Scientist: The target is the nucleotide-binding protein Acel_0286 from Acidothermus cellulolyticus.

Target sequence: MPESSFDVVSKADRQEVDNALNQTAKKIAQRFDFKDTGAQIRWSGDLGVEIRANSADRTLAVLDVFKEMLIKRGVSLKFLDVGEPKPSGKEFRLAVTIKQGIPTETARRLITLIKDEGPRGVHAQIQGDQLRVSSKKKDDLQAVIALLKAKDLDIALQFTNYR

Starting minibinder: EEEERDEAERIMALIKRIWRRLVRIERILVRLEEREAEEEENGGERYENRRDERKRRRRLARIRRILDDIEEIFHKLYNRAERRRKRRQ

The two are predicted to dock like this:
Amino acid sequence: MPESSFDVVSKADRQEVDNALNQTAKKIAQRFDFKDTGAQIRWSGDLGVEIRANSADRTLAVLDVFKEMLIKRGVSLKFLDVGEPKPSGKEFRLAVTIKQGIPTETARRLITLIKDEGPRGVHAQIQGDQLRVSSKKKDDLQAVIALLKAKDLDIALQFTNYR
Amino acid sequence: EEEERDEAERIMALIKRIWRRLVRIERILVRLEEREAEEEENGGERYENRRDERKRRRRLARIRRILDDIEEIFHKLYNRAERRRKRRQ
Repeated sequence: MPESSFDVVSKADRQEVDNALNQTAKKIAQRFDFKDTGAQIRWSGDLGVEIRANSADRTLAVLDVFKEMLIKRGVSLKFLDVGEPKPSGKEFRLAVTIKQGIPTETARRLITLIKDEGPRGVHAQIQGDQLRVSSKKKDDLQAVIALLKAKDLDIALQFTNYR
Repeated sequence: EEEERDEAERIMALIKRIWRRLVRIERILVRLEEREAEEEENGGERYENRRDERKRRRRLARIRRILDDIEEIFHKLYNRAERRRKRRQ
């Protein structure tokens, strides 16, 4: 019998992240408690977000606003890899990385999870930064999706490219 | 004039003190909002009652609106005190 399949991916919606970043920048420009603090948020490369302010607490406050905007736009906070505020001259900088794709170590853990707790006859394999899951039974594929959605994973997953 | 400026500065200092506490409340609210979003992502068998889920979401949204309203009020109070501090001097 031909096998059915789908892909497991972790893709951040770059446009929605950008929208949330711009809303954050606008809001911090208007708040009196950020006046004269140098508070700002901007892209730093393709997947980096840099927050600056005159204190570590101020950078964390900007991060909270950013988190609020992301939540309102339906962007999972699991996409965020948040660093520590670091002094840089007279200011503090906080680096945030937007995680894209499934790291190989995480993909291996997902494969093990599917093998240990999923239906028999399901195969999962790494394809670049995503997984391909296949089975002769479509009901098995739905069971895998349900399994992955039910786990409290530290990565945001999407299920696409159904065959 | 000097007395009015001193009072405005005291008011601004009080506003800043209270505001720092509001920022802490906002941080807690963001954590609660994050947890609610994660429960939606982890749906299926973990949700026992959709009416309870809707009630929690409505409650959080109401709290967010109240916090936003308080933020706006404090913004207006701060600007008023700042104008009084800077008046004619």

Colleague: Every structure here, and every verdict on whether binding rises, falls or holds, is computed rather than measured.

Scientist: Binder R64, in helix 2, packs against target E68 and forms a salt bridge with it. Would you expect R64K to destabilise the complex?

Colleague: Yes, it is likely destabilised severely compared with the starting design, our reference. The mutant has no reliable predicted pose. Lysine keeps the charge, so arginine's longer reach or flat, hydrogen-bonding guanidinium group probably matters.

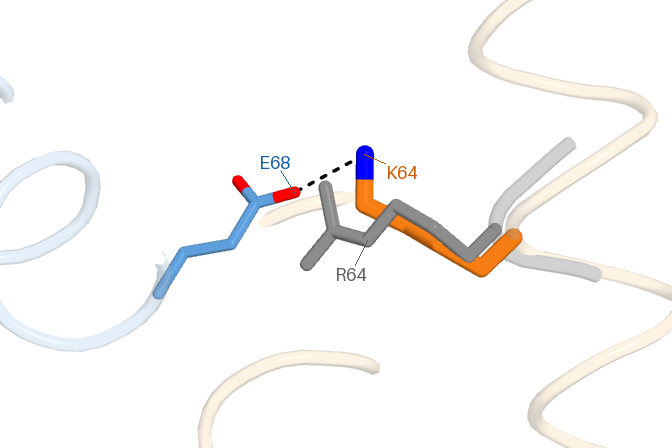
R64K beside target E68, with the old side chain gray, the new one orange and target residues blue. In every panel, a dashed line is a polar contact in that particular model; only those that persist from model to model count as bonds in the text.

Scientist: In binder helix 1, E34 rests on target L77, while N42 grazes target K78 and K149 through D152. Does the E34I, N42Q mutant retain less affinity than the reference?

Colleague: Yes, it is predicted to retain far less, with no dependable placement on the target. Branched isoleucine or longer glutamine could fit poorly, but the pair doesn't reveal which.

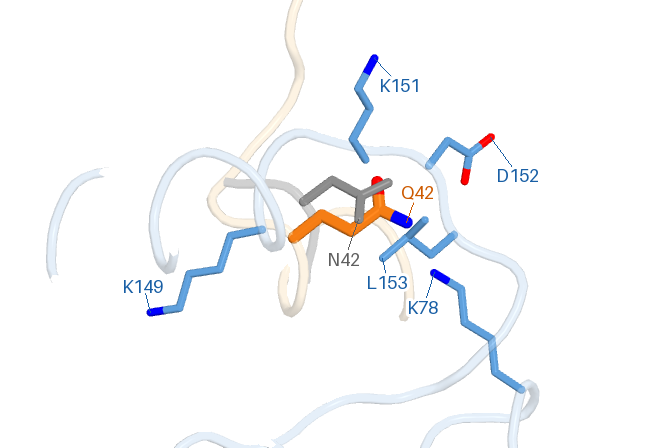
N42Q laid onto the reference pose, near target K78, K149, K151 and D152.

Scientist: Binder R46, in the loop, has no lasting target contact. Claim: the R46M mutant and the reference bind about equally. True or false?

Colleague: True, as modelled. Methionine makes no lasting contact either, so the charge seems dispensable here. Elsewhere, binder R27 gains a salt bridge to target D57 without evident benefit. The reference stays.

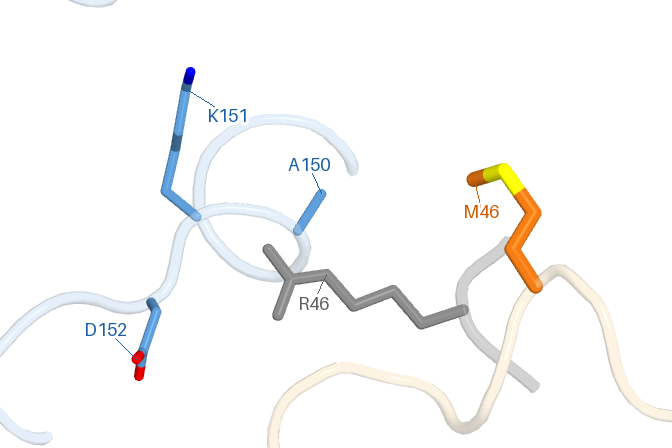
R46M near target A150, K151 and D152.

Scientist: Binder R64 pairs with target E68, and E71, on the same helix, brushes target K27. Would swapping the reference for the R64N, E71Y mutant improve our hit?

Colleague: No, it is a major predicted setback, leaving no credible pose. Short, neutral asparagine cannot form the salt bridge, and even lysine was poorly tolerated there, though the tyrosine may also contribute.

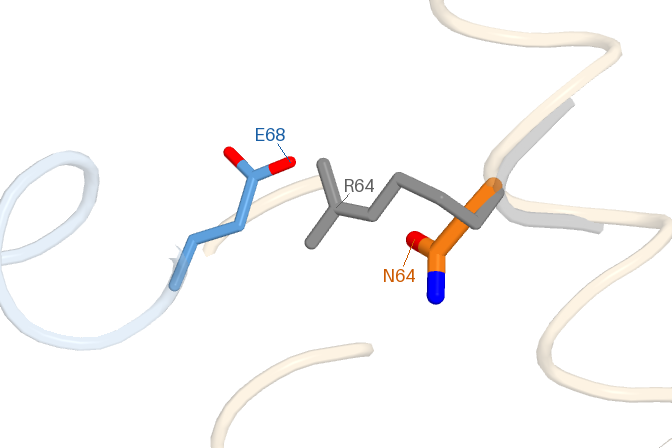
R64N laid onto the reference pose, beside target E68.

Scientist: Binder E34 lies against target L77. Is E34Q alone likely to strengthen binding?

Colleague: Yes, likely, and this mutant becomes the reference. Glutamine still packs on L77, and binder N42 gains a hydrogen bond to target D152. A neutral amide may sit more comfortably against leucine than a carboxylate does, while keeping its shape and polarity.

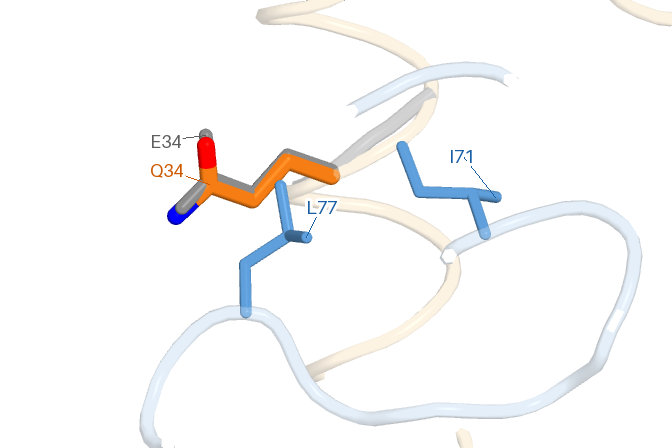
E34Q beside target I71 and L77.

Scientist: Binder I15, in helix 1, packs on target F32. Loop residue R46 now leans on target A150 and hydrogen-bonds to its backbone. Would you expect I15W with R46K to destabilise the complex?

Colleague: Yes, it is likely much less stable, and no pose is trustworthy. Tryptophan may crowd F32. The earlier tolerance of R46M points toward I15W, but R46 had no steady contact then, so either could be responsible.

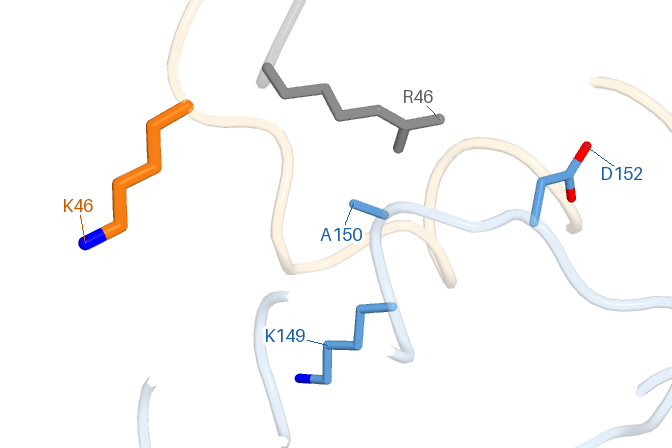
R46K laid onto the reference pose, near target K149, A150 and D152.

Scientist: Binder N79, in helix 2, makes no regular contact with the target. Does the N79L mutant retain less affinity?

Colleague: No, predicted affinity is about the same, probably because leucine also stays clear of the target. Binder E71 gains a salt bridge to target K27, and binder F74 packs on target F32, yet neither shifts the outcome. We keep N79.

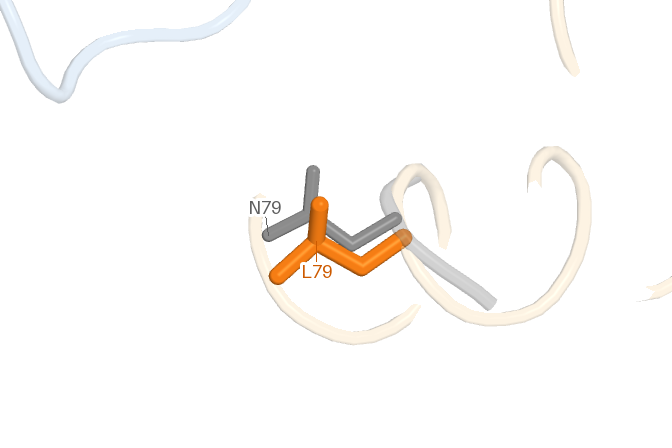
N79L, with no target residue close enough to draw.

Scientist: Binder E26, in helix 1, forms a salt bridge with target R31 but also sits near the like-charged target E68. Claim: the E26L mutant binds about as well as the reference. True or false?

Colleague: False; it is predicted to bind far worse. Leucine finds no steady partner. Binder N42 also loses its bond to target D152, although binder E71 pairs with target K27. Removing the repulsion apparently cannot compensate for having no salt bridge at this charged spot.

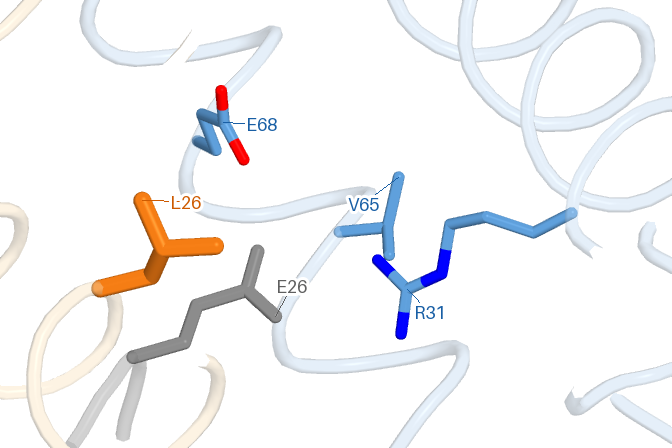
E26L among target R31, V65 and E68.

Scientist: Binder V30, one turn further along, packs against target K67. Would swapping in V30A improve our hit?

Colleague: No, the prediction is a large setback, with no convincing pose. Alanine has two fewer methyl groups and probably leaves a gap where valine meets the target helix.

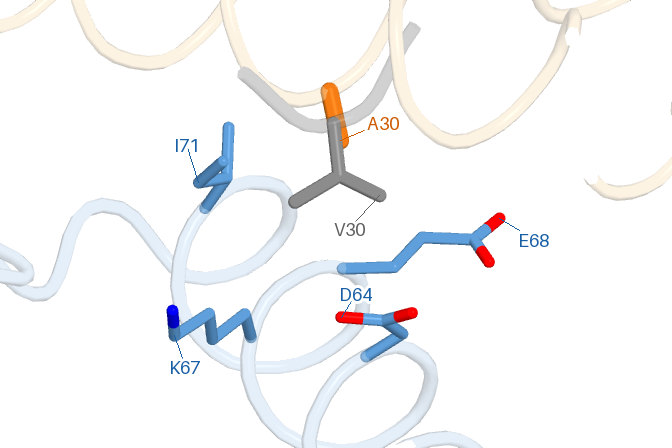
V30A facing target D64, K67, E68 and I71.

Scientist: Binder K86, near the end of helix 2, sits close to another positive charge, target K35. Is K86E likely to strengthen binding?

Colleague: No, it is probably neutral, so the reference stands. Glutamate forms no lasting pair with K35, perhaps because this edge is exposed to water. Binder N42 loses its bond to target D152 here too, suggesting that bond is not essential.

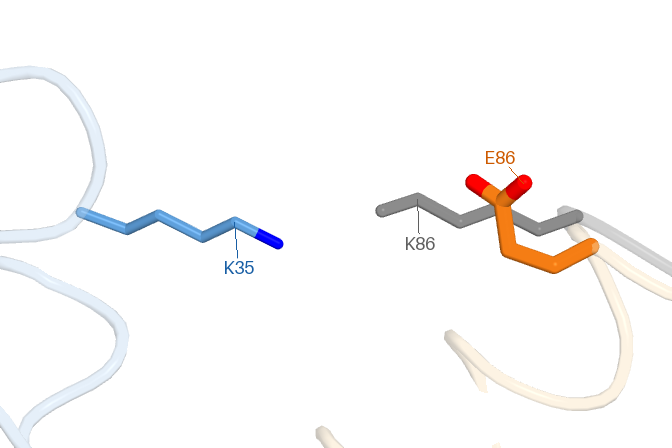
K86E near target K35.

Scientist: Binder E26 bridges to target R31, and H75, in helix 2, packs on target R31 and F32. Would you expect E26Q with H75Y to destabilise the complex?

Colleague: Yes, it is likely destabilised a great deal. Glutamine only grazes R31, and tyrosine keeps just the F32 contact. Losing the salt bridge without a replacement echoes E26L, but the larger ring could share the blame.

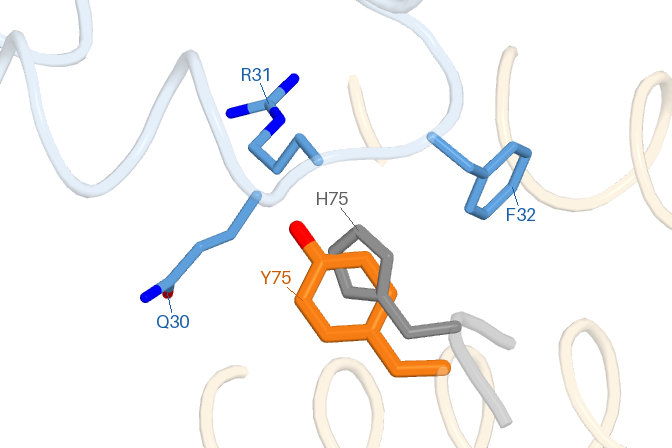
H75Y beside target Q30, R31 and F32.

Scientist: Binder V23, in helix 1, lightly touches target R31 and D33, while E26 lies between attractive target R31 and repulsive target E68. Does the V23L, E26K mutant retain less affinity?

Colleague: No, it is predicted to hold more, and it becomes the reference. Lysine forms a salt bridge with E68, despite lying near the positive R31, while leucine's contacts remain slight.

The interface also shifts. Binder V30 moves from target K67 to E68, and binder Q34 adds packing on target I71 and a hydrogen bond to target S76. Binder I15 and E41 lose their contacts with target F32 and S76, respectively. The new charge pairing is a plausible cause, but neither mutation is tested alone.

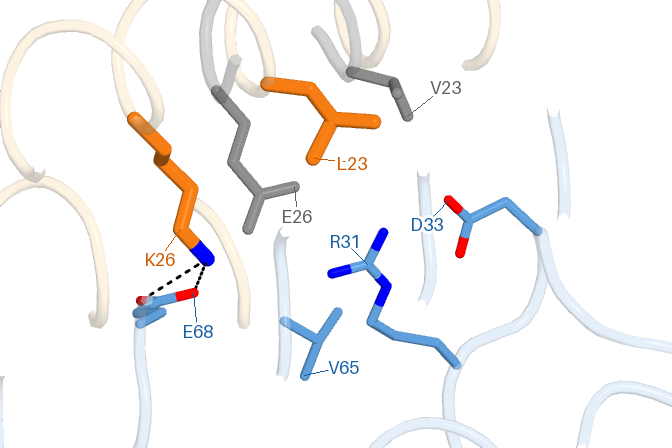
E26K and V23L with target R31, D33, V65 and E68.

Scientist: In helix 1, binder W19 covers target R31, F32 and D33 and hydrogen-bonds to D33, while V30 rests on target E68. Claim: the W19V, V30K mutant binds about as well as the reference. True or false?

Colleague: False; modelled binding is far worse, and the pose is uncertain. Valine is probably too small to replace the indole, and lysine may not fit a compact packing site, even beside an acid. Their effects cannot be separated.

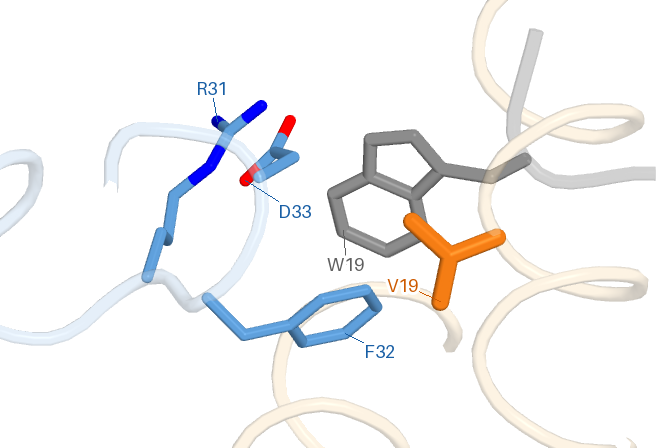
W19V beside target R31, F32 and D33.

Scientist: Binder H75 packs against target R31 and F32. Would swapping the reference for H75N improve our hit?

Colleague: Yes, it is a predicted improvement, and we carry it forward. Asparagine hydrogen-bonds to the backbone of target Q30 and F32, and binder K26 is no longer close to target R31. A small amide seems to match these exposed backbone groups better than a ring does.

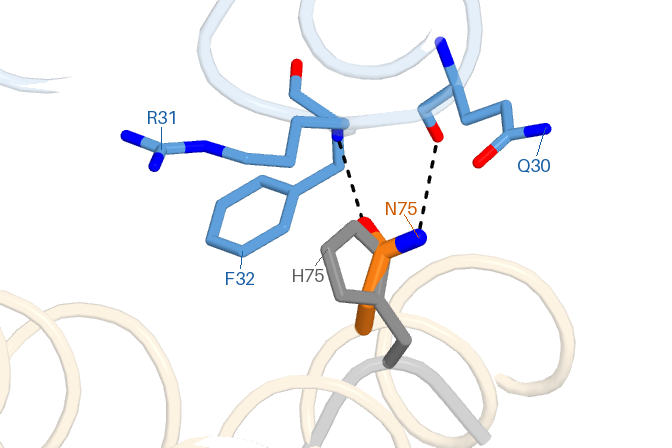
H75N beside target Q30, R31 and F32.

Scientist: Binder W19 still spans target R31 through D33, bonding to D33, whereas R54, in helix 2, has no steady target contact. Is W19M with R54M likely to strengthen binding?

Colleague: No, it is probably neutral, and we keep the reference. M19 packs only on target F32, and M54 stays out of contact. Binder K16 now packs on F32 too, and binder L23 and E71 on target R31, possibly making up for the lost ring and hydrogen bond.

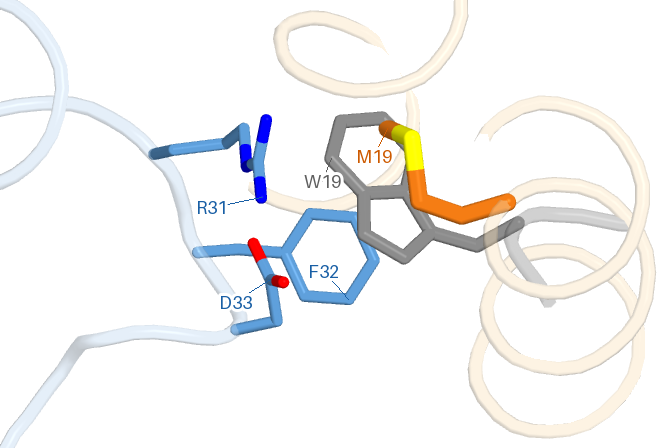
W19M beside target R31, F32 and D33.

Scientist: The binder's own R31, in helix 1, has no persistent target partner. Would you expect R31A to destabilise the complex?

Colleague: No, stability likely stays the same. Alanine makes no contact either and suits a helix, so presumably little is lost. The reference is unchanged.

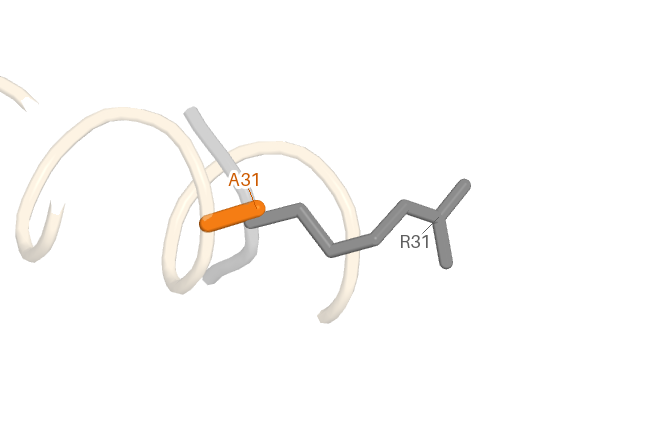
Binder R31A, with no target residue close enough to draw.

Scientist: Binder G44, in the loop, has no steady contact with the target. Does the G44S mutant retain less affinity?

Colleague: No, computed affinity is much the same, and G44 stays. Serine also remains off the interface, and the loop apparently accommodates a small side chain.

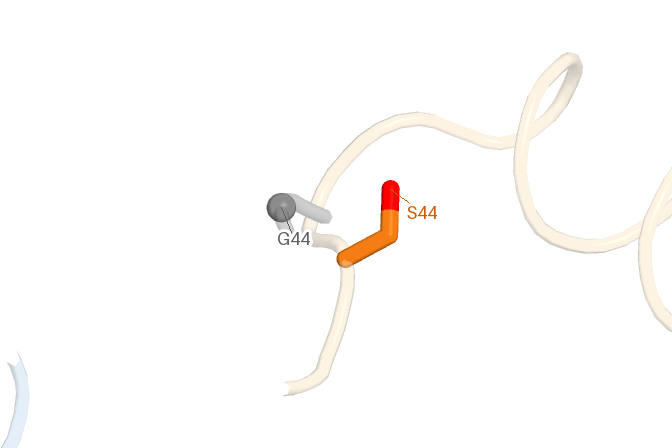
G44S, with no target residue close enough to draw.

Scientist: Binder E38, in helix 1, forms a salt bridge with target K78 but lies near acidic target D152. Claim: the E38V mutant and the reference bind about equally. True or false?

Colleague: True, by prediction, so E38 remains. Valine only brushes K78. Losing an attraction and a repulsion together may roughly cancel out.

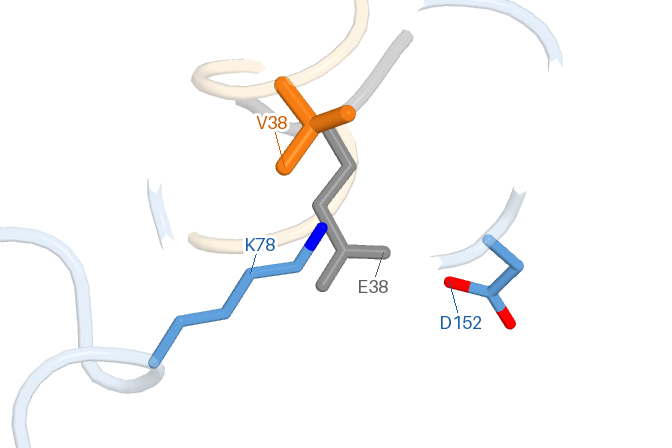
E38V near target K78 and D152.

Scientist: Which design is best overall?

Colleague: The one carrying V23L, E26K, E34Q and H75N. It is predicted to bind far better than the starting design, with a confidently modelled interface.

Final sequence: EEEERDEAERIMALIKRIWRRLLRIKRILVRLEQREAEEEENGGERYENRRDERKRRRRLARIRRILDDIEEIFNKLYNRAERRRKRRQ

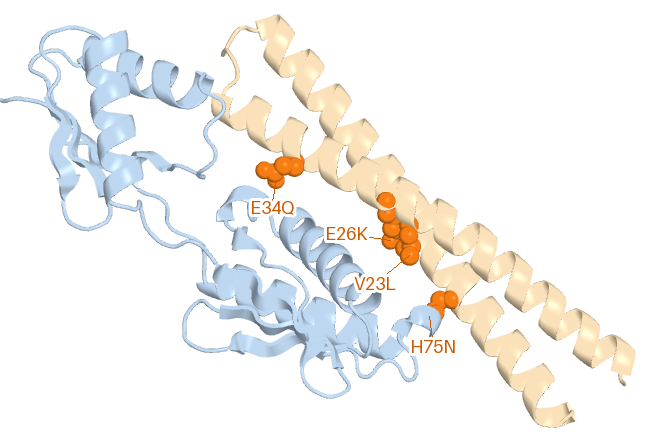
The final complex, with the target pale blue, the binder pale orange and side chains that differ from the start as orange spheres.

Scientist: What does this target want from a binder?

Colleague: The predictions favor positive side chains around target E68: arginine specifically at binder 64, and lysine at binder 26, tested together with L23. Along the same target helix, binder R27 pairs with target D64, and binder 30 seems to need compact hydrophobic bulk such as valine. At binder 34, neutral, polar glutamine suits target I71, S76 and L77.

Around target F32, they favor hydrophobic packing from binder I15, W19 and Y78, with methionine tolerated at 19, and asparagine at binder 75 to hydrogen-bond with the target backbone. Binder E71 and E82 add salt bridges to target K27 and K35, though their value is not isolated.

They argue against lysine at binder 64, alanine at 30 and an uncharged residue at 26. Large rings at 15 or 75, valine at 19, lysine at 30 and isoleucine at 34 are suspect, but appear only in double mutants. The substitutions at binder 31, 38, 44, 79 and 86, like R46M, bring little predicted change.